User: A tryptophan sits in a loop of the site this antibody Fv is modelled against, on a lipoyl-binding domain-containing protein from Pseudomonadota.

Target: MADLVVSSGFWVTRMLPEGTVEKWLVADGADVASDDPLVDLRIENQLVRLKSPDTGRLTIFAQQNSIVEPGTVVARVSHA

Starting design: VH: EVQLQQSGPVLVKPGASVKISCKASGYTYTRGGMHWVRQSNGKSLEWIGRIYPNYDYISYKHNFKDKASLTVDKSSSTAYMELHSLTSEDSAVYYCARLSFNYWGQGTTLTVSS VL: QAVVTQESALTTSPGETVTLTCRSSTGAITEDNVVNWVQEKPDHLFTGLIAGTRVLAPGVPARFSGSLIGDKAALTITGAQTEDEAIYFCALFYNSLWVFGGGTKLTVL

Predicted complex (target, then binder):
Amino acid sequence: MADLVVSSGFWVTRMLPEGTVEKWLVADGADVASDDPLVDLRIENQLVRLKSPDTGRLTIFAQQNSIVEPGTVVARVSHA
Amino acid sequence: EVQLQQSGPVLVKPGASVKISCKASGYTYTRGGMHWVRQSNGKSLEWIGRIYPNYDYISYKHNFKDKASLTVDKSSSTAYMELHSLTSEDSAVYYCARLSFNYWGQGTTLTVSS
Amino acid sequence: QAVVTQESALTTSPGETVTLTCRSSTGAITEDNVVNWVQEKPDHLFTGLIAGTRVLAPGVPARFSGSLIGDKAALTITGAQTEDEAIYFCALFYNSLWVFGGGTKLTVL
Repeated sequence: MADLVVSSGFWVTRMLPEGTVEKWLVADGADVASDDPLVDLRIENQLVRLKSPDTGRLTIFAQQNSIVEPGTVVARVSHA
Repeated sequence: EVQLQQSGPVLVKPGASVKISCKASGYTYTRGGMHWVRQSNGKSLEWIGRIYPNYDYISYKHNFKDKASLTVDKSSSTAYMELHSLTSEDSAVYYCARLSFNYWGQGTTLTVSS
Repeated sequence: QAVVTQESALTTSPGETVTLTCRSSTGAITEDNVVNWVQEKPDHLFTGLIAGTRVLAPGVPARFSGSLIGDKAALTITGAQTEDEAIYFCALFYNSLWVFGGGTKLTVL
């Protein structure tokens, strides 16, 4: 299992370190490969694209419009 | 501003369960994660777990998996932590915290006494 | 299992620069990690200072900053003030779990 985690490096301003899930690029339950693009996040008016950390089946935790912060686990990729 | 208001202090006997509430205000809707943390004697902090309101996604520190149950009522912007099978070792001050630990509740003192 | 280590106590004087550190037993803390800093003042008043290793929370004085120094995360107070006397905790996100350090008691004399 590998968790898809929002890293700390995306925030640079003195606002609350929050962002949102803009759009999932793949469906919940989909089979994905390592480095596949999975989700776009909106952080400080910039899109940040997260890629799959592993090969397996995607379970989405943070739906579109969910608030994210450094350390948010937005999804998990599990081996069959 | 964001405020987290927790339920009042609790005194219970070993073996009991208790449910602690944490009501968020200053937002019309709680959409981020809610953390639960306890502070025992001697000032150490232990992270208990985190819940997201939209999925009921819950992650627990391993030693709390069978001790704590986290829930959220989105309509009232209230997070809950139920603690099970309490022992004197569970006596502590319990906090809810939001937004990468930026905002904390005032704490709920739990005393488990025989 | 990660163990997060902080100085147990530090003493500084008003106007001095002081740096508190946060070390992980699992290896170097890098930009791929997440470290948050929290201040505890008397009567259990907890306030977040830094999120995401370096981002200063709104309303926190500009004398506070977060950084990486060598293998550690660091909280720096540039020009410490007497009201900065407090306990400072770091929290590290490791293996999808949060681990708090033991806290640093900062005395400002």

What surrounds that tryptophan?

Advisor: Target Trp11 lies against VL Val55. The wider site mixes hydrophobic residues, such as Phe61, Ile67 and Val73, with acidic Asp3, Glu18 and Glu69. Every structure and binding effect here is computed, not measured. Binder residues carry a VH or VL label, and the rest are the target's. Numbering is sequential along each chain.

User: VH Gly33 has no steady contact, while VH Tyr55 hydrogen-bonds to the Ile60 backbone and lies along Ile60 through Gln63. Is it correct that VH G33R with VH Y55I outperforms the start?

Advisor: No, it is predicted to do far worse, with no reliable binding pose. Lost tyrosine contacts or the arginine's bulk could be responsible, but this design cannot separate them.

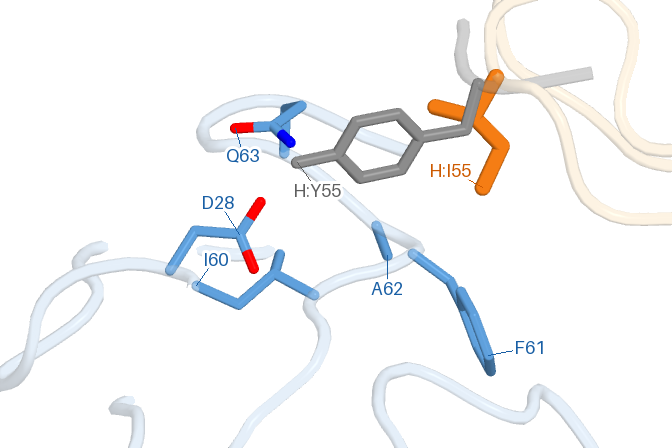
VH Y55I near target Asp28 and Ile60 through Gln63, with the old side chain gray, the new one orange and target residues blue. These views use one predicted model apiece and draw its polar contacts as dashes; the text counts only contacts that most of the models share.

User: VH Tyr52 hydrogen-bonds to Thr72 and the Val73 backbone, and VH Tyr57 rests on Phe61 and Val73. Would VH Y52H with VH Y57F hurt the grip?

Advisor: Yes, predicted binding weakens. The histidine only grazes Ile67, and the phenylalanine keeps just Phe61. The missing hydrogen bonds are a plausible cause, though either mutation may contribute.

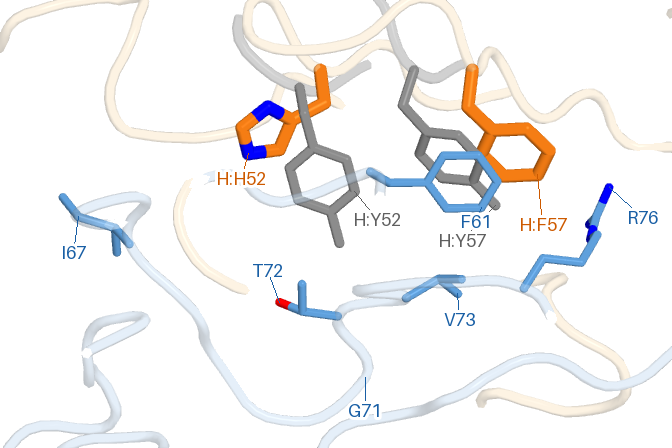
VH Y52H and VH Y57F among target Phe61, Ile67, Thr72 and Val73.

User: VH Arg31 hydrogen-bonds to the Asn65 backbone and leans on Ile67. Would VH R31I strengthen the grip, together with VH Y57R at the Phe61 and Val73 contact?

Advisor: No, the modelled grip is far weaker, and the complex has no dependable arrangement. Losing a hydrogen-bond donor while putting charge beside a hydrophobic patch may be too much.

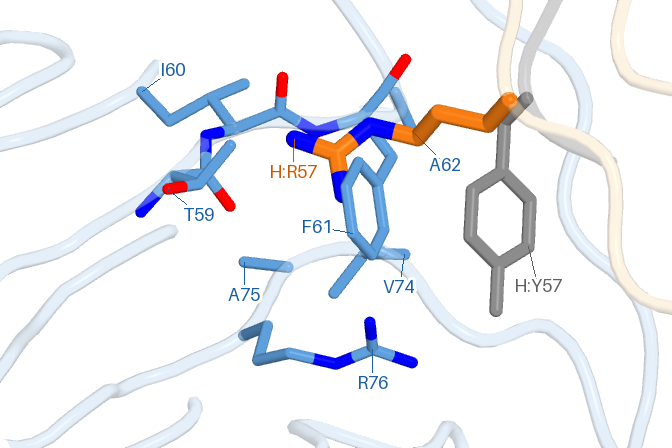
VH Y57R, laid onto the earlier pose, near target Ile60, Phe61 and Arg76.

User: VH Tyr27 brushes Leu16 and Glu18, and VH Asn102 brushes Leu16 and Pro17. Could VH Y27R with VH N102R weaken the interaction?

Advisor: Unlikely; it is predicted to strengthen it, and this design becomes the current lead. VH Arg27 has no steady contact, and VH Arg102 lightly touches Leu16 and Glu18. Elsewhere, the VL Glu31 backbone gains a hydrogen bond to Ser8, while VH Tyr52 eases off Thr72. Positive charge near Glu18 may help, but neither mutation earns the credit alone.

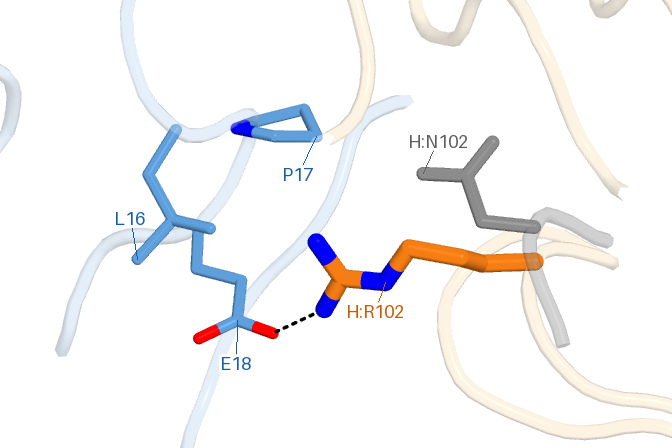
VH N102R beside target Leu16, Pro17 and Glu18.

User: VH Tyr55 now sits against Phe61, Ala62 and Ser66, and VL Asp32 grazes Ser7. Up, down or flat: binding after VH Y55I with VL D32Y?

Advisor: Far down in the prediction. No trustworthy pose emerges, so contacts cannot show which mutation does the damage.

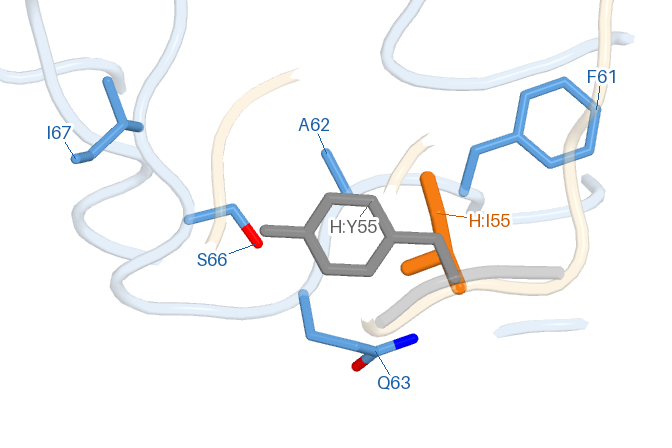
VH Y55I near target Phe61, Ala62 and Ser66.

User: Is it correct that VH Y55I alone, replacing that same tyrosine, outperforms the current lead?

Advisor: No, it is predicted to underperform. Isoleucine keeps Phe61 and Ala62 but loses Ser66, suggesting that the tyrosine's reach is useful in this lead's pose.

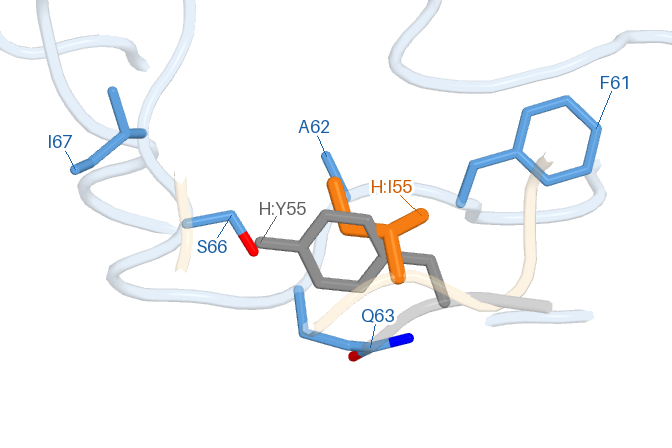
VH Y55I with target Phe61, Ala62, Gln63 and Ser66.

User: VH Pro53 has no steady contact, and VL Ser96 hydrogen-bonds to Asp3. Would VH P53V with VL S96T hurt the grip?

Advisor: Yes, computed binding weakens. The valine makes no steady contact either, and the threonine rests on Asp3 and Val73 without the hydrogen bond. VH Leu99 gains contact with Glu18, but VL loses contacts with Ser7 and Ser8. The cost may lie in lost polar bonds or in a loop no longer stiffened by proline.

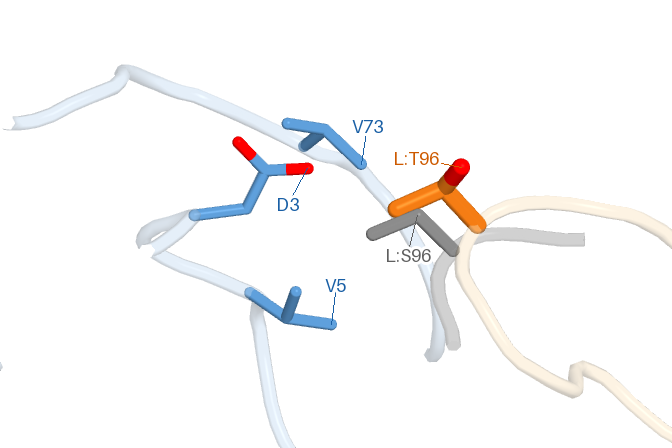
VL S96T beside target Asp3, Val5 and Val73.

User: VH Tyr52 now only skims Thr72 and Val73, while VL Val34 fits against Ser7, Pro70 and Gly71. Would VH Y52L with VL V34H strengthen the grip?

Advisor: No, predicted binding falls sharply, leaving no convincing pose. Histidine may be too large and polar for the valine's niche, though removing the tyrosine could also matter.

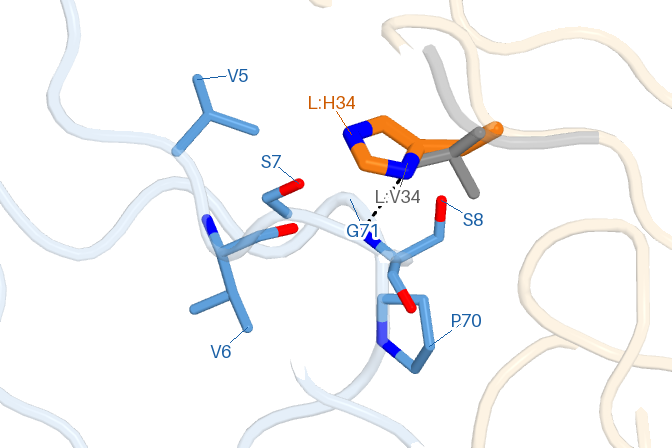
VL V34H among target Ser7, Ser8, Pro70 and Gly71.

User: VH Tyr55 touches Phe61, Ala62 and Ser66, and VL Phe93 covers Val5, Gly71 and Val73. Could VH Y55F with VL F93I weaken the interaction?

Advisor: Yes, it is expected to. VH Phe55 loses Ser66, and VL Ile93 reaches only Gly71. The VL Leu56 backbone gains a hydrogen bond with Arg14, but those from VH Arg50 to Gly71 and VL Glu31 to Ser8 disappear. Both smaller side chains cover less target, which probably contributes.

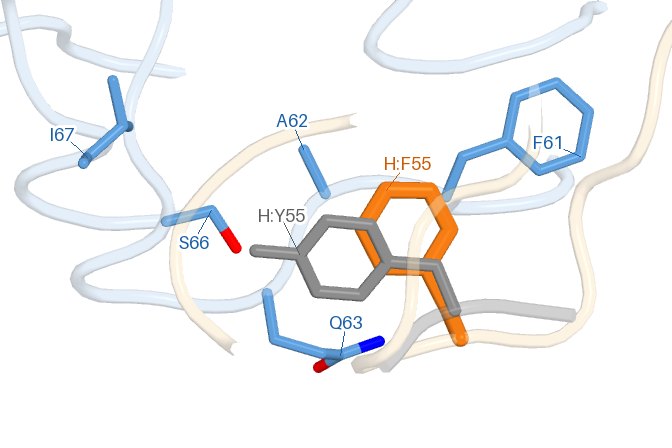
VH Y55F near target Phe61, Ala62 and Ser66.

User: VH Arg31 bonds to the Asn65 and Ile67 backbones and lies on Ile67, while VH Leu99 grazes Glu18 and Glu69. Up, down or flat after VH R31N with VH L99M?

Advisor: Down, by prediction. Methionine grazes the same glutamates, but asparagine scarcely reaches Ile67 and loses both bonds. That seems the likelier cost, even though VH Tyr52 settles back on Thr72.

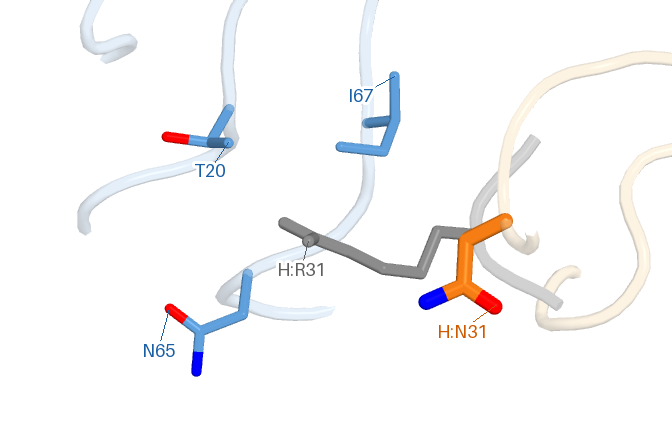
VH R31N beside target Thr20, Asn65 and Ile67.

User: VH Gly33 still has no steady contact. Is it correct that VH G33R alone outperforms the current lead?

Advisor: Yes, it is predicted to, and it becomes the current lead. The arginine forms a salt bridge with Glu69, hydrogen-bonds to Thr72 and the Ile67 backbone, and rests on Thr72. VH Tyr52 gains Phe61 and a bond to the Val73 backbone, and VH Tyr57 bonds to Arg76. Filling unused space with a complementary charge probably outweighs the contacts lost at Gly71, Ser7 and Ser8.

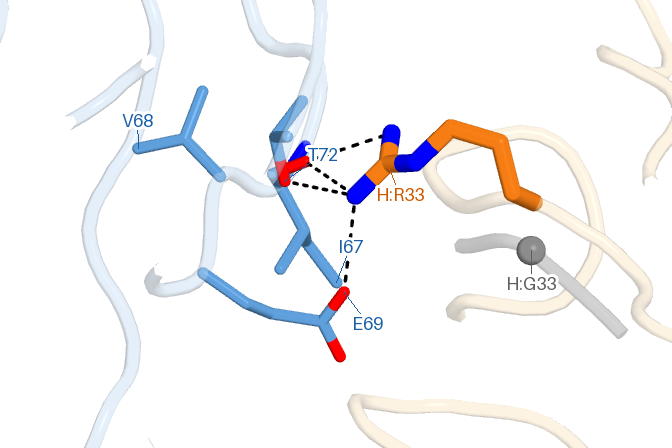
VH G33R among target Ile67, Val68, Glu69 and Thr72.

User: VH Tyr55 now merely brushes Phe61 and Gln63, and VH Ile58 has no steady contact. Would VH Y55I with VH I58T hurt the grip?

Advisor: No, predicted binding improves, and both mutations join the current lead. VH Ile55 sits against Phe61 and Gln63, while VH Thr58 makes no steady contact. VL Val55 gains Met15, and VH Leu99 and VH Ser100 lose contacts with Glu69. VH Y55I alone hurts the earlier lead, so perhaps the tyrosine is cheaper to replace once it is loosely engaged, or the threonine helps indirectly.

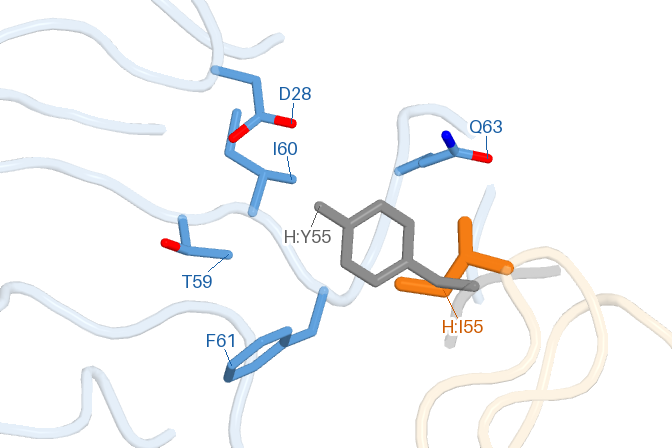
VH Y55I near target Ile60, Phe61 and Gln63.

User: VH Arg31 still holds Asn65 and Ile67, and VL Gly52 skims Ser8 and Pro70. Would VH R31G with VL G52L strengthen the grip?

Advisor: No, the computed grip is far weaker, with no reliable pose. Glycine removes a well-engaged side chain, and leucine may crowd a tight spot; either could be responsible.

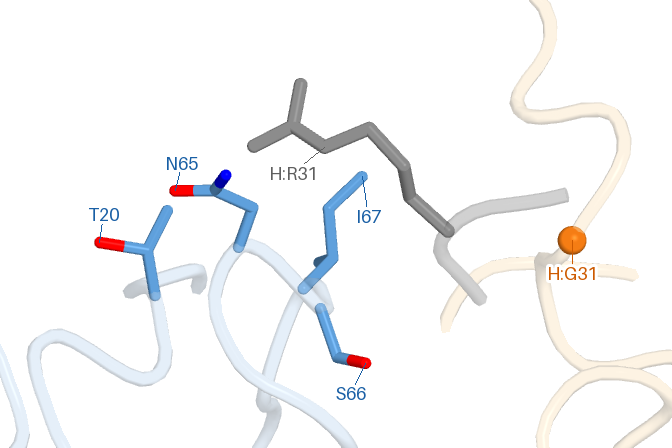
VH R31G, laid onto the earlier pose, near target Asn65, Ser66 and Ile67.

User: VH Asn54 hydrogen-bonds to Gln63. Could VH N54S weaken the interaction, paired with VH R31K at the Asn65 and Ile67 contact?

Advisor: Unlikely; predicted binding stays similar, so the current lead stands. Lysine loses Asn65 but keeps the backbone bond and packing with Ile67, and serine just grazes Gln63. This suggests that a long side chain on Ile67 matters more than either lost hydrogen bond.

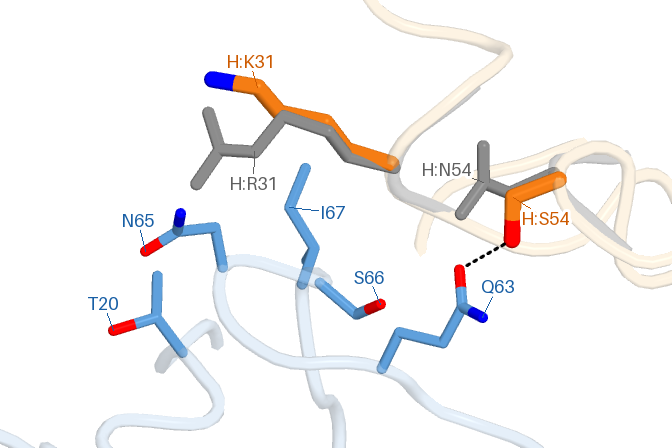
VH R31K and VH N54S beside target Gln63, Asn65 and Ile67.

User: VL Val55 nestles among Trp11, Arg14, Met15 and Pro17, and VL Phe93 covers Val5, Gly71 and Val73. Up, down or flat after VL V55H with VL F93T?

Advisor: Far down, as modelled. Histidine bonds to the Ser8 and Val12 backbones and touches Trp11, Val12 and Pro17, but threonine has no steady contact. VL Asn33 releases Ser8 and VL Arg54 leaves Arg14, while VH Leu99 regains Glu69. The new bonds apparently cannot offset the losses, with the uncovered hydrophobic patch a likely contributor.

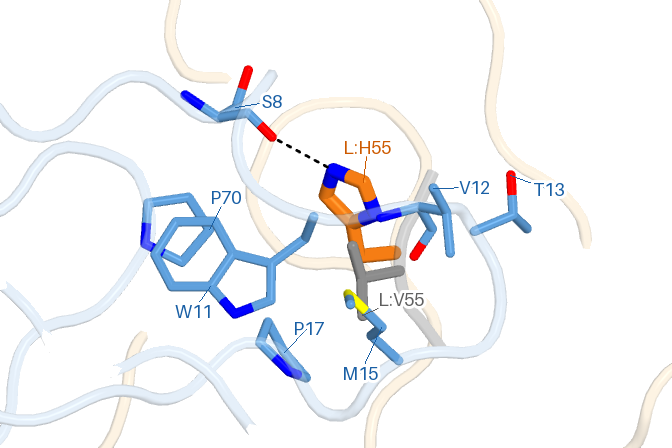
VL V55H among target Ser8, Trp11, Val12 and Pro17.

User: Which design is best overall?

Advisor: The one carrying VH Y27R, G33R, Y55I, I58T and N102R. It is predicted to bind far better than the start, with a confidently modelled interface.

Final design: VH: EVQLQQSGPVLVKPGASVKISCKASGRTYTRGRMHWVRQSNGKSLEWIGRIYPNIDYTSYKHNFKDKASLTVDKSSSTAYMELHSLTSEDSAVYYCARLSFRYWGQGTTLTVSS VL: QAVVTQESALTTSPGETVTLTCRSSTGAITEDNVVNWVQEKPDHLFTGLIAGTRVLAPGVPARFSGSLIGDKAALTITGAQTEDEAIYFCALFYNSLWVFGGGTKLTVL

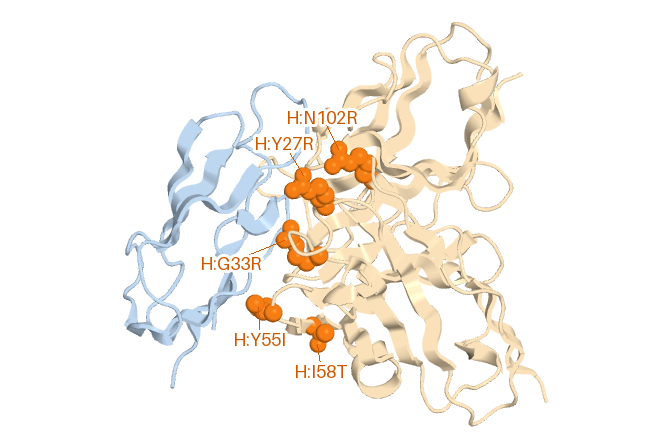
The final complex, with the target pale blue, the binder pale orange and side chains that differ from the start as orange spheres.

User: What does this target want from a binder?

Advisor: The predictions favor arginines facing its glutamates: VH Arg33 pairs with Glu69 and, in the final model, VH Arg102 with Glu18. Only the former's benefit is isolated. They also favor a long side chain, arginine or lysine, at VH position 31 over Ile67.

Around Phe61 and Val73, they favor keeping VH Tyr52 and VH Tyr57, which combine packing with hydrogen bonds. VH position 55 suits hydrophobic contact with Phe61, though isoleucine comes out ahead only alongside VH Arg33 and VH Thr58. The favored designs also keep aromatic VL Phe93 over Val5 and Val73, compact VL Val34 at Pro70, VL Val55 at Trp11, and VL Ser96 bonded to Asp3.

The predictions discourage shortening VH Arg31, shrinking VL Phe93, replacing VH Tyr52 or VH Tyr57, and adding bulk at VL positions 34 and 52. Those warnings come from paired mutations, so each remains an inference.